The surface this binder covers is built from short helices and the loops beside them, with exposed aromatic rings lying among charged and polar side chains. It belongs to a DUF6197 family protein from Mycobacteroides chelonae, and our binder is a 92-residue miniprotein. All structures here are computed, so every effect on binding is a prediction, not a measurement.

The target sequence: MSEKTVVEILEGGLDYLRKNGWRRGDFGYENPGDTCKAFALGAIYAAGEVPAGNFWGSPINIRSAVHCLNDELPSNAHGSVTYFNDAIAKRRRDVERVFARAIKKAKLDAAESATQTVEAA

The starting binder: HLFKSRAMKEAYAFAIGYVYRNKLDITPDELEKVMLKLYKEAKKDGEAMIYLPEKGLAIAMKVDKNGEVKLTLADDPKKLPKGYKLVDFKFN

Structure prediction before any mutation:
């Protein structure tokens, strides 16, 4: 089982929201295999196939995917996708646009890392 | 915003989520000040804790040699990891 990349996790999270639905609050995805509605961070845990709730114990690429989302938020979200999802977003499309921006940024970052690897070889 | 490192941005985002979900009476600006002090002390000593009884908030931070941050929040310092040094903090 290969670890998923940041891009794969972000794309998987967006796909999860589209297939299973979006919600606010603490309820949603808890464990691998769940198909219930999830908030943005729950969708990221689902895409990474890890249990929800243990952010600091999560694989680095899951934490990096969350960081990418946090960086794409409007200023009134204070850098927190949890706060954005629950207090600011009015509908799933608002969250999907944050995912789309984060995916674009993560693809650019992956391209830069690939250039570094080629140069080192 | 005030935090430039990815690690501190992650920690702040986590803390904002905690404050919102627990309906704590602490503003984002106040939380920034608390976390800045916490980071300065934890970077120096490896770990630090601040307790704000008036806010119902206890925050413990660990910072390793690589700059990685781990944050634990609770309503009572007894629920935080043991051995963290308590840091005095007051709002202006």
């Amino acid at each position: 089982m290969s670890e998923k990349t940041v891009v794969e996790i972000l794309e998987g999270g967006l796909d999860y929201l589209r297939k299973n639905g979006w919600r606010r609050g603490d309820f949603g995805y808890e464990n691998p295999g769940d198909t219930c509605k999830a908030f943005a961070l729950g969708a990221i845990y689902a895409a990474g196939e890890v249990p929800a709730g243990n952010f600091w114990g999560s694989p680095i690429n899951i934490r990096s995917a969350v960081h990418c989302l946090n960086d794409e938020l409007p200023s009134n979200a204070h850098g927190s996708v949890t706060y954005f999802n629950d207090a600011i977003a009015k509908r799933r499309r608002d969250v999907e646009r944050v995912f789309a921006r984060a995916i674009k940024k993560a693809k650019l970052d992956a391209a830069e890392s690939a250039t570094q690897t080629v140069e080192a070889a | 915003h005030l935090f430039k490192s990815r690690a501190m941005k992650e920690a702040y985002a986590f803390a904002i989520g905690y404050v919102y979900r627990n309906k704590l009476d602490i503003t984002p600006d106040e939380l920034e000040k608390v976390m800045l002090k916490l980071y300065k002390e934890a970077k120096k000593d490896g770990e630090a804790m601040i307790y704000l009884p008036e806010k119902g908030l206890a925050i413990a931070m660990k910072v390793d040699k690589n700059g990685e941050v781990k944050l634990t929040l609770a309503d009572d310092p007894k629920k935080l990891p043991k051995g963290y040094k308590l840091v005095d903090f007051k709002f202006n």

The binder's first helix runs across the site, from the target's Phe55, Trp56 and His67 to its Tyr83 and Asp86. The binder's second helix reaches the target's His78, and its third strand lies beside Trp56. Each trial makes substitutions in the working design, meaning the best binder so far, and is compared with it.

## Trial 1: positions 9, 14, 21

If the binder is given lysine 9 to tyrosine, phenylalanine 14 to leucine and arginine 21 to tryptophan, it will likely bind far worse. All sit on the first helix. Lys9 rests on the target's His67, Phe14 meets its Phe55 and Trp56, and Arg21 bonds to its Gly25 backbone and Asp86. The variant cannot be placed reliably, perhaps because it gives up both ring stacking and a salt bridge. We keep the starting design.

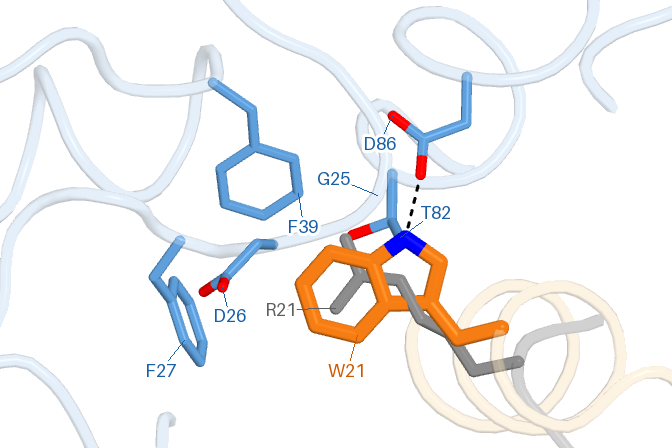
Arginine 21 to tryptophan near the target's Gly25 and Asp86, with the old side chain gray, the new one orange and target residues blue. These views use one predicted model apiece and draw its polar contacts as dashes; the text goes by what most predictions agree on, which may be fewer bonds.

## Trial 2: positions 14, 17, 69, 70

Phenylalanine 14 to tyrosine, glycine 17 to alanine, valine 69 to isoleucine and lysine 70 to glutamate are together expected to raise affinity greatly. Tyr14 keeps a ring against the target's Phe55 and Trp56. Gly17, on the same helix, only grazes the target's Thr82, whereas alanine settles against it and generally stabilizes helices too.

On the third strand, Ile69 stays marginal and Glu70 still touches the target's Trp56. Elsewhere, the binder's Arg6 and Ala13 lose hydrogen bonds to the target's Ser64 and Ser80. Filling the space at 17 is a plausible gain, but the credit is shared. This becomes the working design.

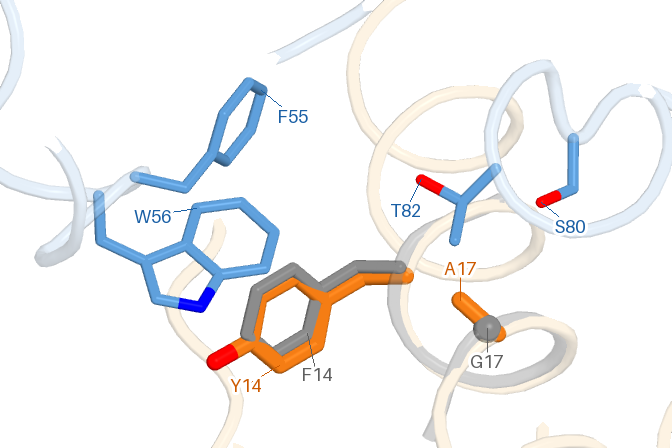
Phenylalanine 14 to tyrosine and glycine 17 to alanine, with the target's Phe55, Trp56 and Thr82.

## Trial 3: positions 10, 12, 20, 69

Now compare glutamate 10 to threonine, tyrosine 12 to glutamine, tyrosine 20 to lysine and isoleucine 69 to valine with the working design: predicted binding is far weaker. On the first helix, Glu10 pairs with the target's Arg63, Tyr12 leans on its His78, and Tyr20 covers its Tyr83, Asp86 and Ala87. No dependable complex emerges, possibly for want of that charge and those broad rings.

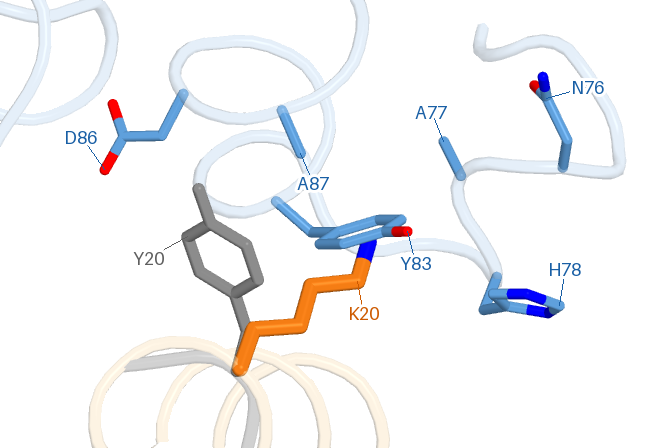
Tyrosine 20 to lysine, overlaid on the earlier pose, near the target's Tyr83, Asp86 and Ala87.

## Trial 4: positions 21, 70, 71

As for arginine 21 to alanine, glutamate 70 to glutamine and leucine 71 to valine, the modelled binder holds much more loosely. Both strand positions still touch the target's Trp56, and Val71 retains leucine's backbone hydrogen bond to it. Arg21, however, pairs with the target's Asp26 in the working design, and alanine makes no lasting contact. That missing salt bridge is the likeliest cause.

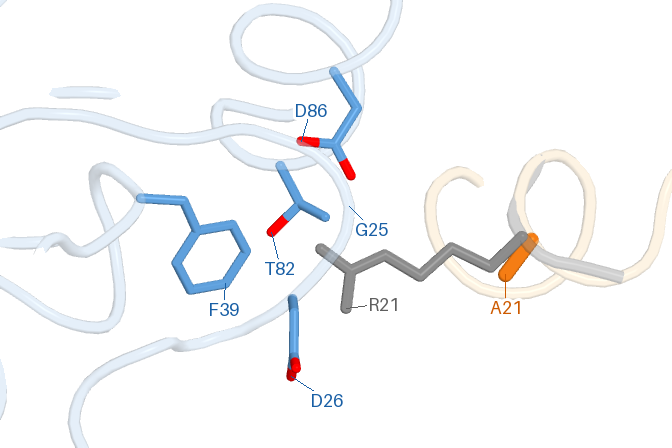
Arginine 21 to alanine, with the target's Gly25, Asp26 and Asp86.

## Trial 5: positions 10, 12, 28, 69

I'd call glutamate 10 to tyrosine, tyrosine 12 to serine, proline 28 to leucine and isoleucine 69 to methionine a heavy loser for predicted binding. Tyr12 and the second helix's Pro28 both meet the target's His78, so that ring's neighbors change just as the target's Arg63 loses Glu10's charge. The variant's position is too uncertain to separate these effects.

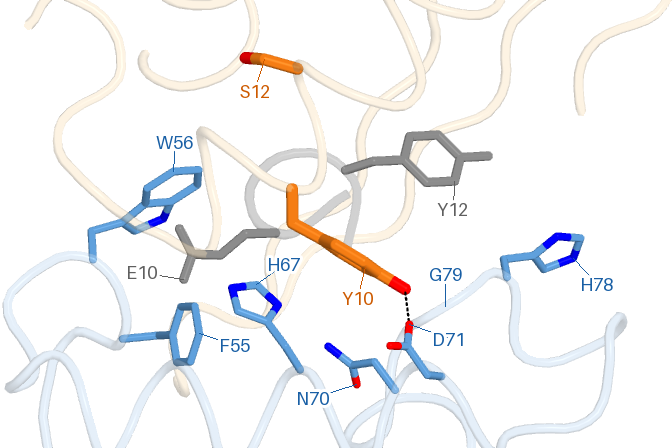
Glutamate 10 to tyrosine and tyrosine 12 to serine, with the target's Phe55, Trp56 and His78.

## Trial 6: positions 6, 10, 14, 71

Give the binder arginine 6 to threonine, glutamate 10 to alanine, tyrosine 14 to isoleucine and leucine 71 to valine, and it will likely bind far worse. Arg6, early in the first helix, touches the target's His67 but sits near its like-charged Arg63. Any relief from that repulsion is probably outweighed by shrinking the other three side chains, which all meet the target's Trp56. No trustworthy arrangement results.

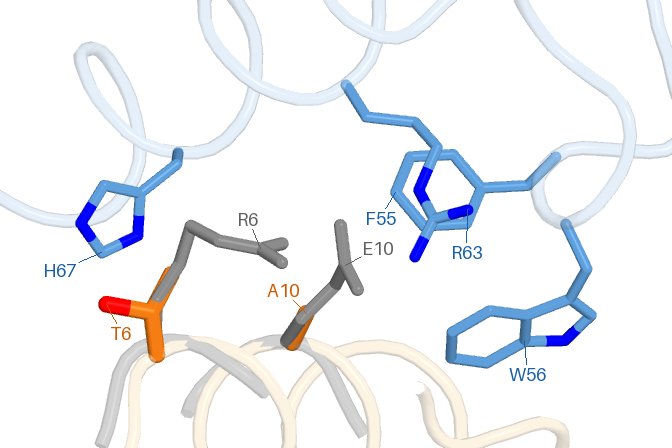
Glutamate 10 to alanine and arginine 6 to threonine, overlaid on the earlier pose, near the target's Trp56, Arg63 and His67.

## Trial 7: positions 21, 70

Arginine 21 to leucine with glutamate 70 to arginine is expected to lower affinity sharply. Leucine cannot pair with the target's Asp26, and neither new side chain keeps a stable hold on the target. The binder's Arg6 regains its hydrogen bond to the target's Ser64, and Lys9 gains a salt bridge to the target's Asp71, but these apparently do not compensate. We stay with the design from trial 2.

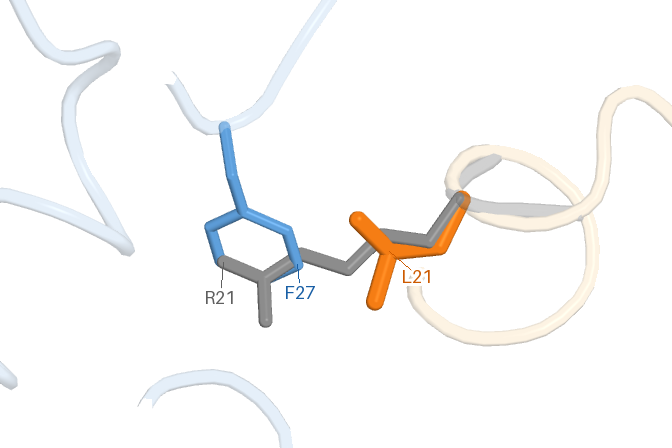
Arginine 21 to leucine near the target's Phe27, with the old binder overlaid on the new pose.

## Trial 8: positions 6, 9, 10, 70

Against the working design, arginine 6 to lysine, lysine 9 to leucine, glutamate 10 to leucine and glutamate 70 to methionine compute as far weaker. Arg6 and Lys9 flank the target's His67, while both glutamates touch its Trp56. Greasy side chains might seem suited to those rings, but leucine cannot answer the target's Arg63, and the model finds no convincing fit.

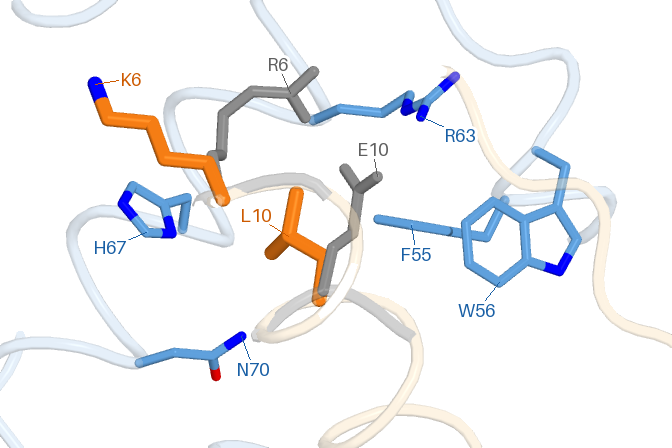
Glutamate 10 to leucine and arginine 6 to lysine, overlaid on the earlier pose, near the target's Trp56, Arg63 and His67.

## Trial 9: positions 9, 28, 68

With lysine 9 to serine, proline 28 to arginine and glutamate 68 to arginine, the binder is predicted to hold much more loosely. Glu68, on the third strand, forms another salt bridge with the target's Arg63, so reversing its charge plausibly brings repulsion. The contacts of Lys9 and Pro28 with the target's histidines are also at stake, and the complex is left unresolved.

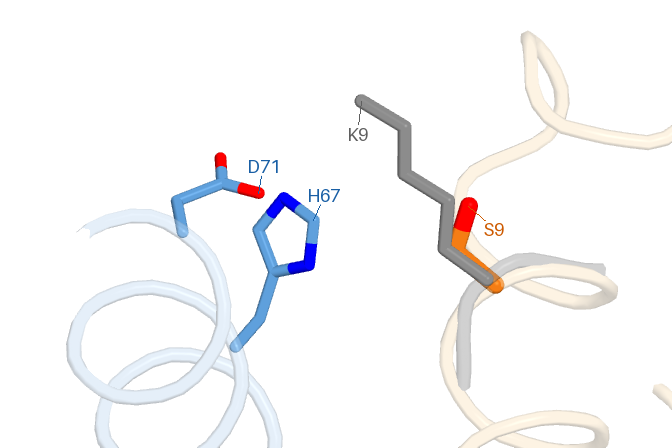
Lysine 9 to serine, overlaid on the earlier pose, near the target's His67 and Asp71.

## Trial 10: positions 14, 16

I'd call tyrosine 14 to methionine with isoleucine 16 to tyrosine a large predicted loss. Ile16, midway along the first helix, nestles among the target's His78, Ser80 and Tyr83. A tyrosine may be too bulky there, while Met14 offers no ring to the target's Phe55 and Trp56. Without a reliable model, either could be responsible.

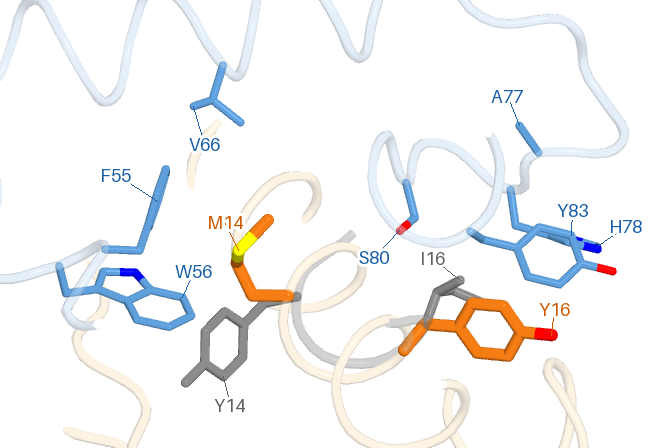
Isoleucine 16 to tyrosine and tyrosine 14 to methionine, with the target's Phe55, Trp56, His78 and Tyr83.

## Trial 11: positions 9, 17, 68, 71

If the binder takes lysine 9 to methionine, alanine 17 to proline, glutamate 68 to phenylalanine and leucine 71 to isoleucine, it will likely bind far worse. Proline lacks the backbone hydrogen a helix needs, so it may distort the stretch facing the target's Thr82. Phe68 also cannot form a salt bridge with the target's Arg63. Where this variant would sit is unclear.

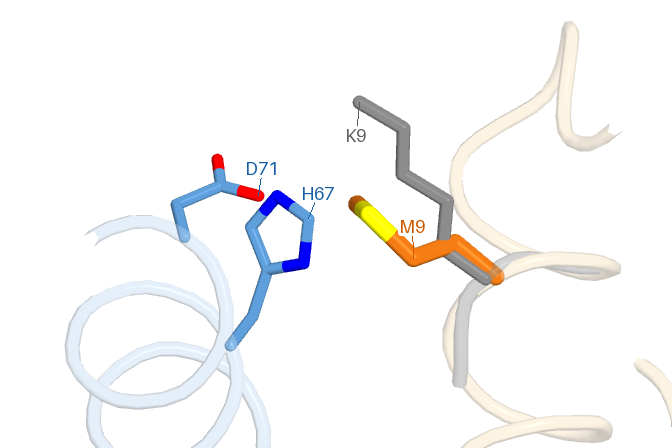
Lysine 9 to methionine, overlaid on the earlier pose, near the target's His67 and Asp71.

## Trial 12: positions 2, 6, 14, 21

Leucine 2 to serine, arginine 6 to lysine, tyrosine 14 to arginine and arginine 21 to glutamine are expected to reduce affinity greatly. Leu2 lies in a loop clear of the target, and Lys6 preserves a charge. I therefore suspect the lost ring beside the target's Trp56 and the lost charge beside its Asp26, though no secure placement confirms this.

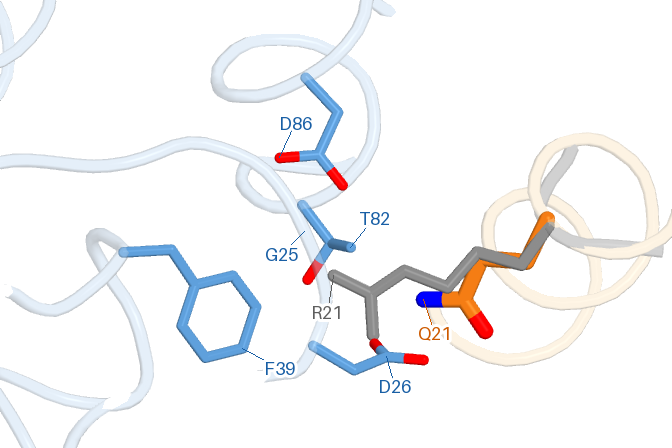
Arginine 21 to glutamine, overlaid on the earlier pose, near the target's Asp26 and Asp86.

## Trial 13: positions 6, 10, 11, 21

Set arginine 6 to lysine, glutamate 10 to serine, alanine 11 to valine and arginine 21 to tyrosine against the working design: far weaker, by prediction. Ala11 only brushes the target's Trp56. More tellingly, the first helix gives up its salt bridges to the target's Arg63 and Asp26, which may be why it finds no settled position.

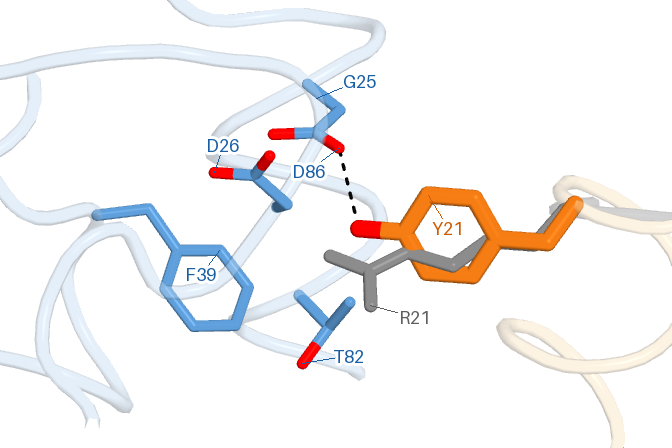
Arginine 21 to tyrosine, with the target's Asp26, Phe39 and Asp86.

## Trial 14: positions 6, 10, 14, 16

As for arginine 6 to glutamate, glutamate 10 to isoleucine, tyrosine 14 to phenylalanine and isoleucine 16 to serine, predicted binding is much looser. Phe14 merely restores the starting ring. An acid at 6 might suit the target's Arg63, but Ile10 removes an established partner for it, and serine probably leaves a gap beside the target's Tyr83. The modelled complex is unreliable.

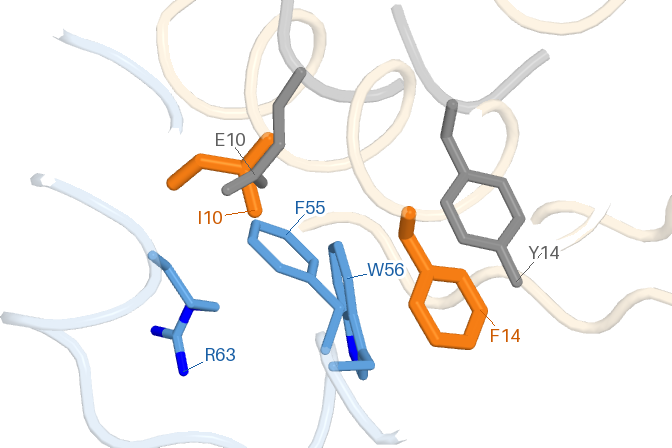
Glutamate 10 to isoleucine and tyrosine 14 to phenylalanine, with the target's Phe55, Trp56 and Arg63.

## Trial 15: positions 24, 29

I'd call leucine 24 to lysine with aspartate 29 to lysine a winner for predicted binding. Position 24 is in a loop and 29 on the second helix, and neither has a steady contact before or after. Yet Ala13 recovers its backbone hydrogen bond to the target's Ser80, and Arg21 now touches the target's Gly25. The added positive charge may act indirectly, but the contacts don't show how. We carry both lysines forward.

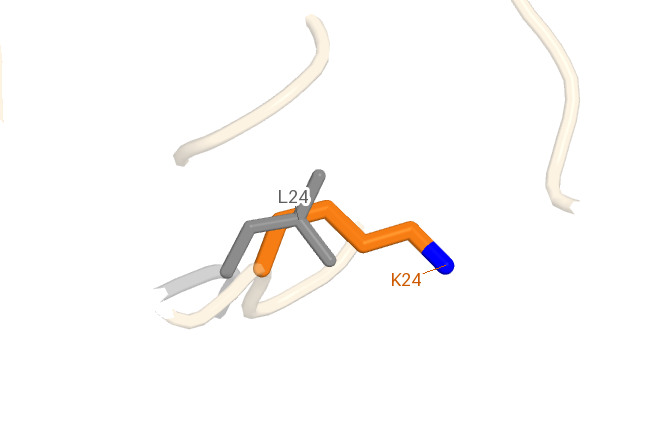
Leucine 24 to lysine, with no target residue close enough to draw.

## Trial 16: positions 16, 21, 70, 71

Given isoleucine 16 to glutamine, arginine 21 to glutamine, glutamate 70 to arginine and leucine 71 to valine, the binder will likely bind far worse. Arg21 now bridges the target's Asp26 and Asp86 and lies against its Phe39, and neutral glutamine cannot match that pairing. Gln16 also brings polarity to a snug spot beside the target's Tyr83. No credible binding arrangement remains.

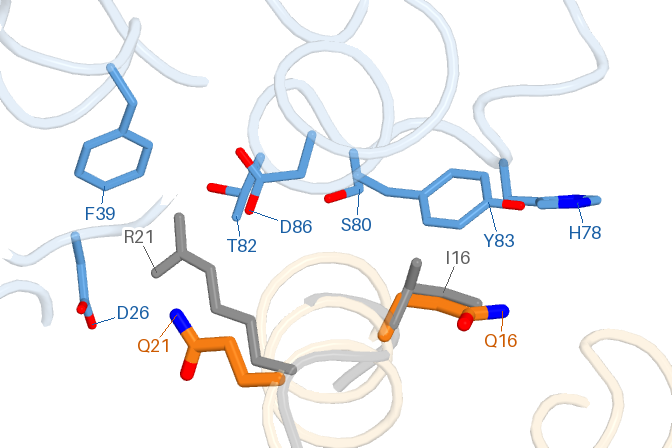
Arginine 21 to glutamine and isoleucine 16 to glutamine, overlaid on the earlier pose, near the target's Asp26, Tyr83 and Asp86.

## Trial 17: positions 13, 16, 20, 21

Alanine 13 to phenylalanine, isoleucine 16 to glycine, tyrosine 20 to phenylalanine and arginine 21 to glutamine are expected to cut affinity steeply. Ala13 sits close enough for its backbone to bond to the target's Ser80, so a ring may not fit. Gly16 removes a contacting side chain and Gln21 a charge. With the placement in doubt, we learn little about the milder change at 20.

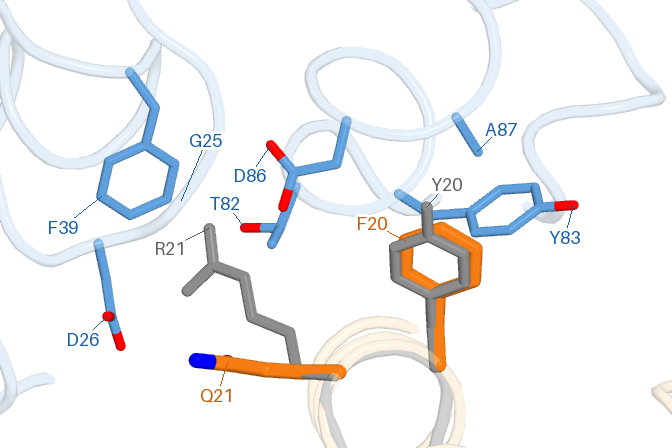
Arginine 21 to glutamine and tyrosine 20 to phenylalanine, overlaid on the earlier pose, near the target's Asp26, Tyr83 and Asp86.

## Trial 18: positions 1, 39, 70

Compare histidine 1 to glutamine, tyrosine 39 to aspartate and glutamate 70 to arginine with the working design: predicted binding is stronger. Gln1, at the chain's tip, just skims the target's His78, and position 39 on the second helix stays out of contact. Arg70 lies against the target's Trp56 and donates a hydrogen bond to its backbone, which charged glutamate cannot do.

That bond may help, but Arg70 also appears in trials 7 and 16, both of which replace Arg21 and fare poorly. Its value may depend on the rest of the interface. All three substitutions join the working design.

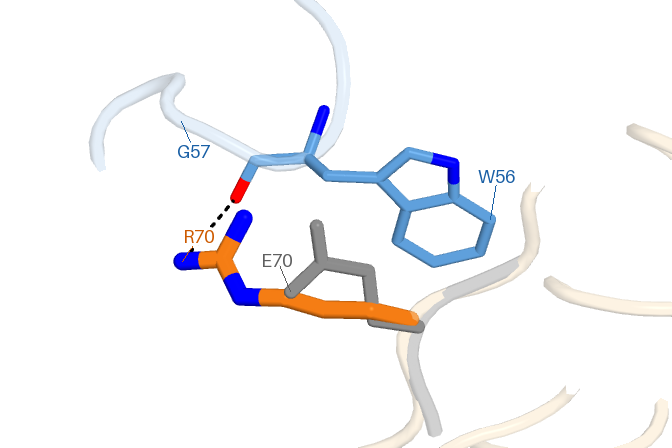
Glutamate 70 to arginine, with the target's Trp56 and Gly57.

## Trial 19: positions 1, 13, 21

With glutamine 1 to alanine, alanine 13 to aspartate and arginine 21 to glycine, the binder is predicted to hold much more loosely. Aspartate puts a charge into the close fit against the target's Ser80, and glycine forfeits Arg21's bonds to the target's Gly25 and Asp86. Both seem costlier than losing Gln1's faint contact, though the model cannot place this variant with confidence.

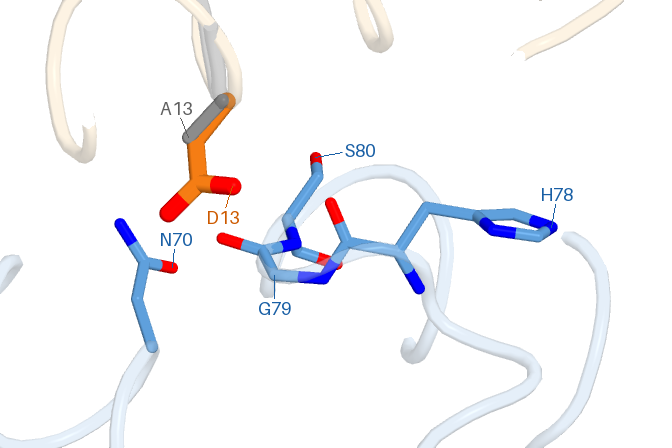
Alanine 13 to aspartate, overlaid on the earlier pose, near the target's His78, Gly79 and Ser80.

## What the target wants

The best design is the one from trial 18, which also carries the substitutions of trials 2 and 15. It has a confidently modelled interface and is predicted to bind far better than the start.

Its sequence: QLFKSRAMKEAYAYAIAYVYRNKKDITPKELEKVMLKLDKEAKKDGEAMIYLPEKGLAIAMKVDKNGEIRLTLADDPKKLPKGYKLVDFKFN

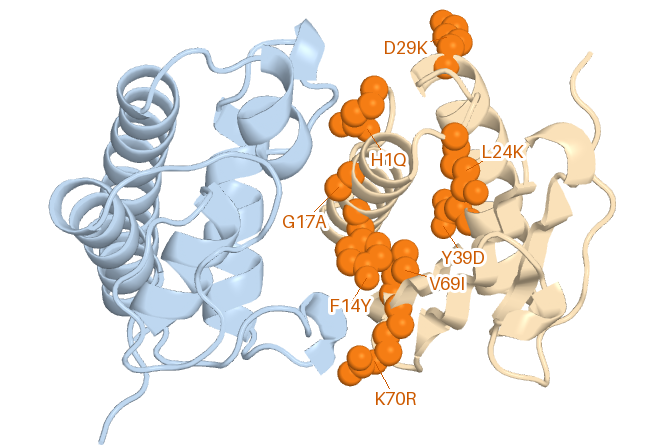
The final complex, with the target pale blue, the binder pale orange and side chains that differ from the start shown as orange spheres.

Because substitutions always come in groups, the lessons for single positions are inferences. The predictions favor a first helix held by complementary charges: Glu10, supported by the strand's Glu68, for the target's Arg63, and Arg21 for its Gly25 backbone and nearby aspartates. Every variant replacing one of these is predicted to bind far worse. The binder's Arg6 and Lys9 add polar contacts with the target's Ser64 and Asp71.

Along that helix, the predictions favor aromatic rings at 12, 14 and 20, facing the target's His78, its Phe55 and Trp56, and its Tyr83, respectively. They favor small alanines at 13 and 17, against the target's Ser80 and Thr82, and a compact hydrophobic isoleucine at 16. Pro28 helps cover the target's His78, while Arg70 and Leu71 both touch and hydrogen-bond to its Trp56.

The predictions argue against neutralizing or reversing the paired charges, stripping the rings, crowding or hollowing out positions 13 and 16, and putting proline in the middle of the first helix. They favor keeping that face intact and looking for gains in small gaps and around its edges.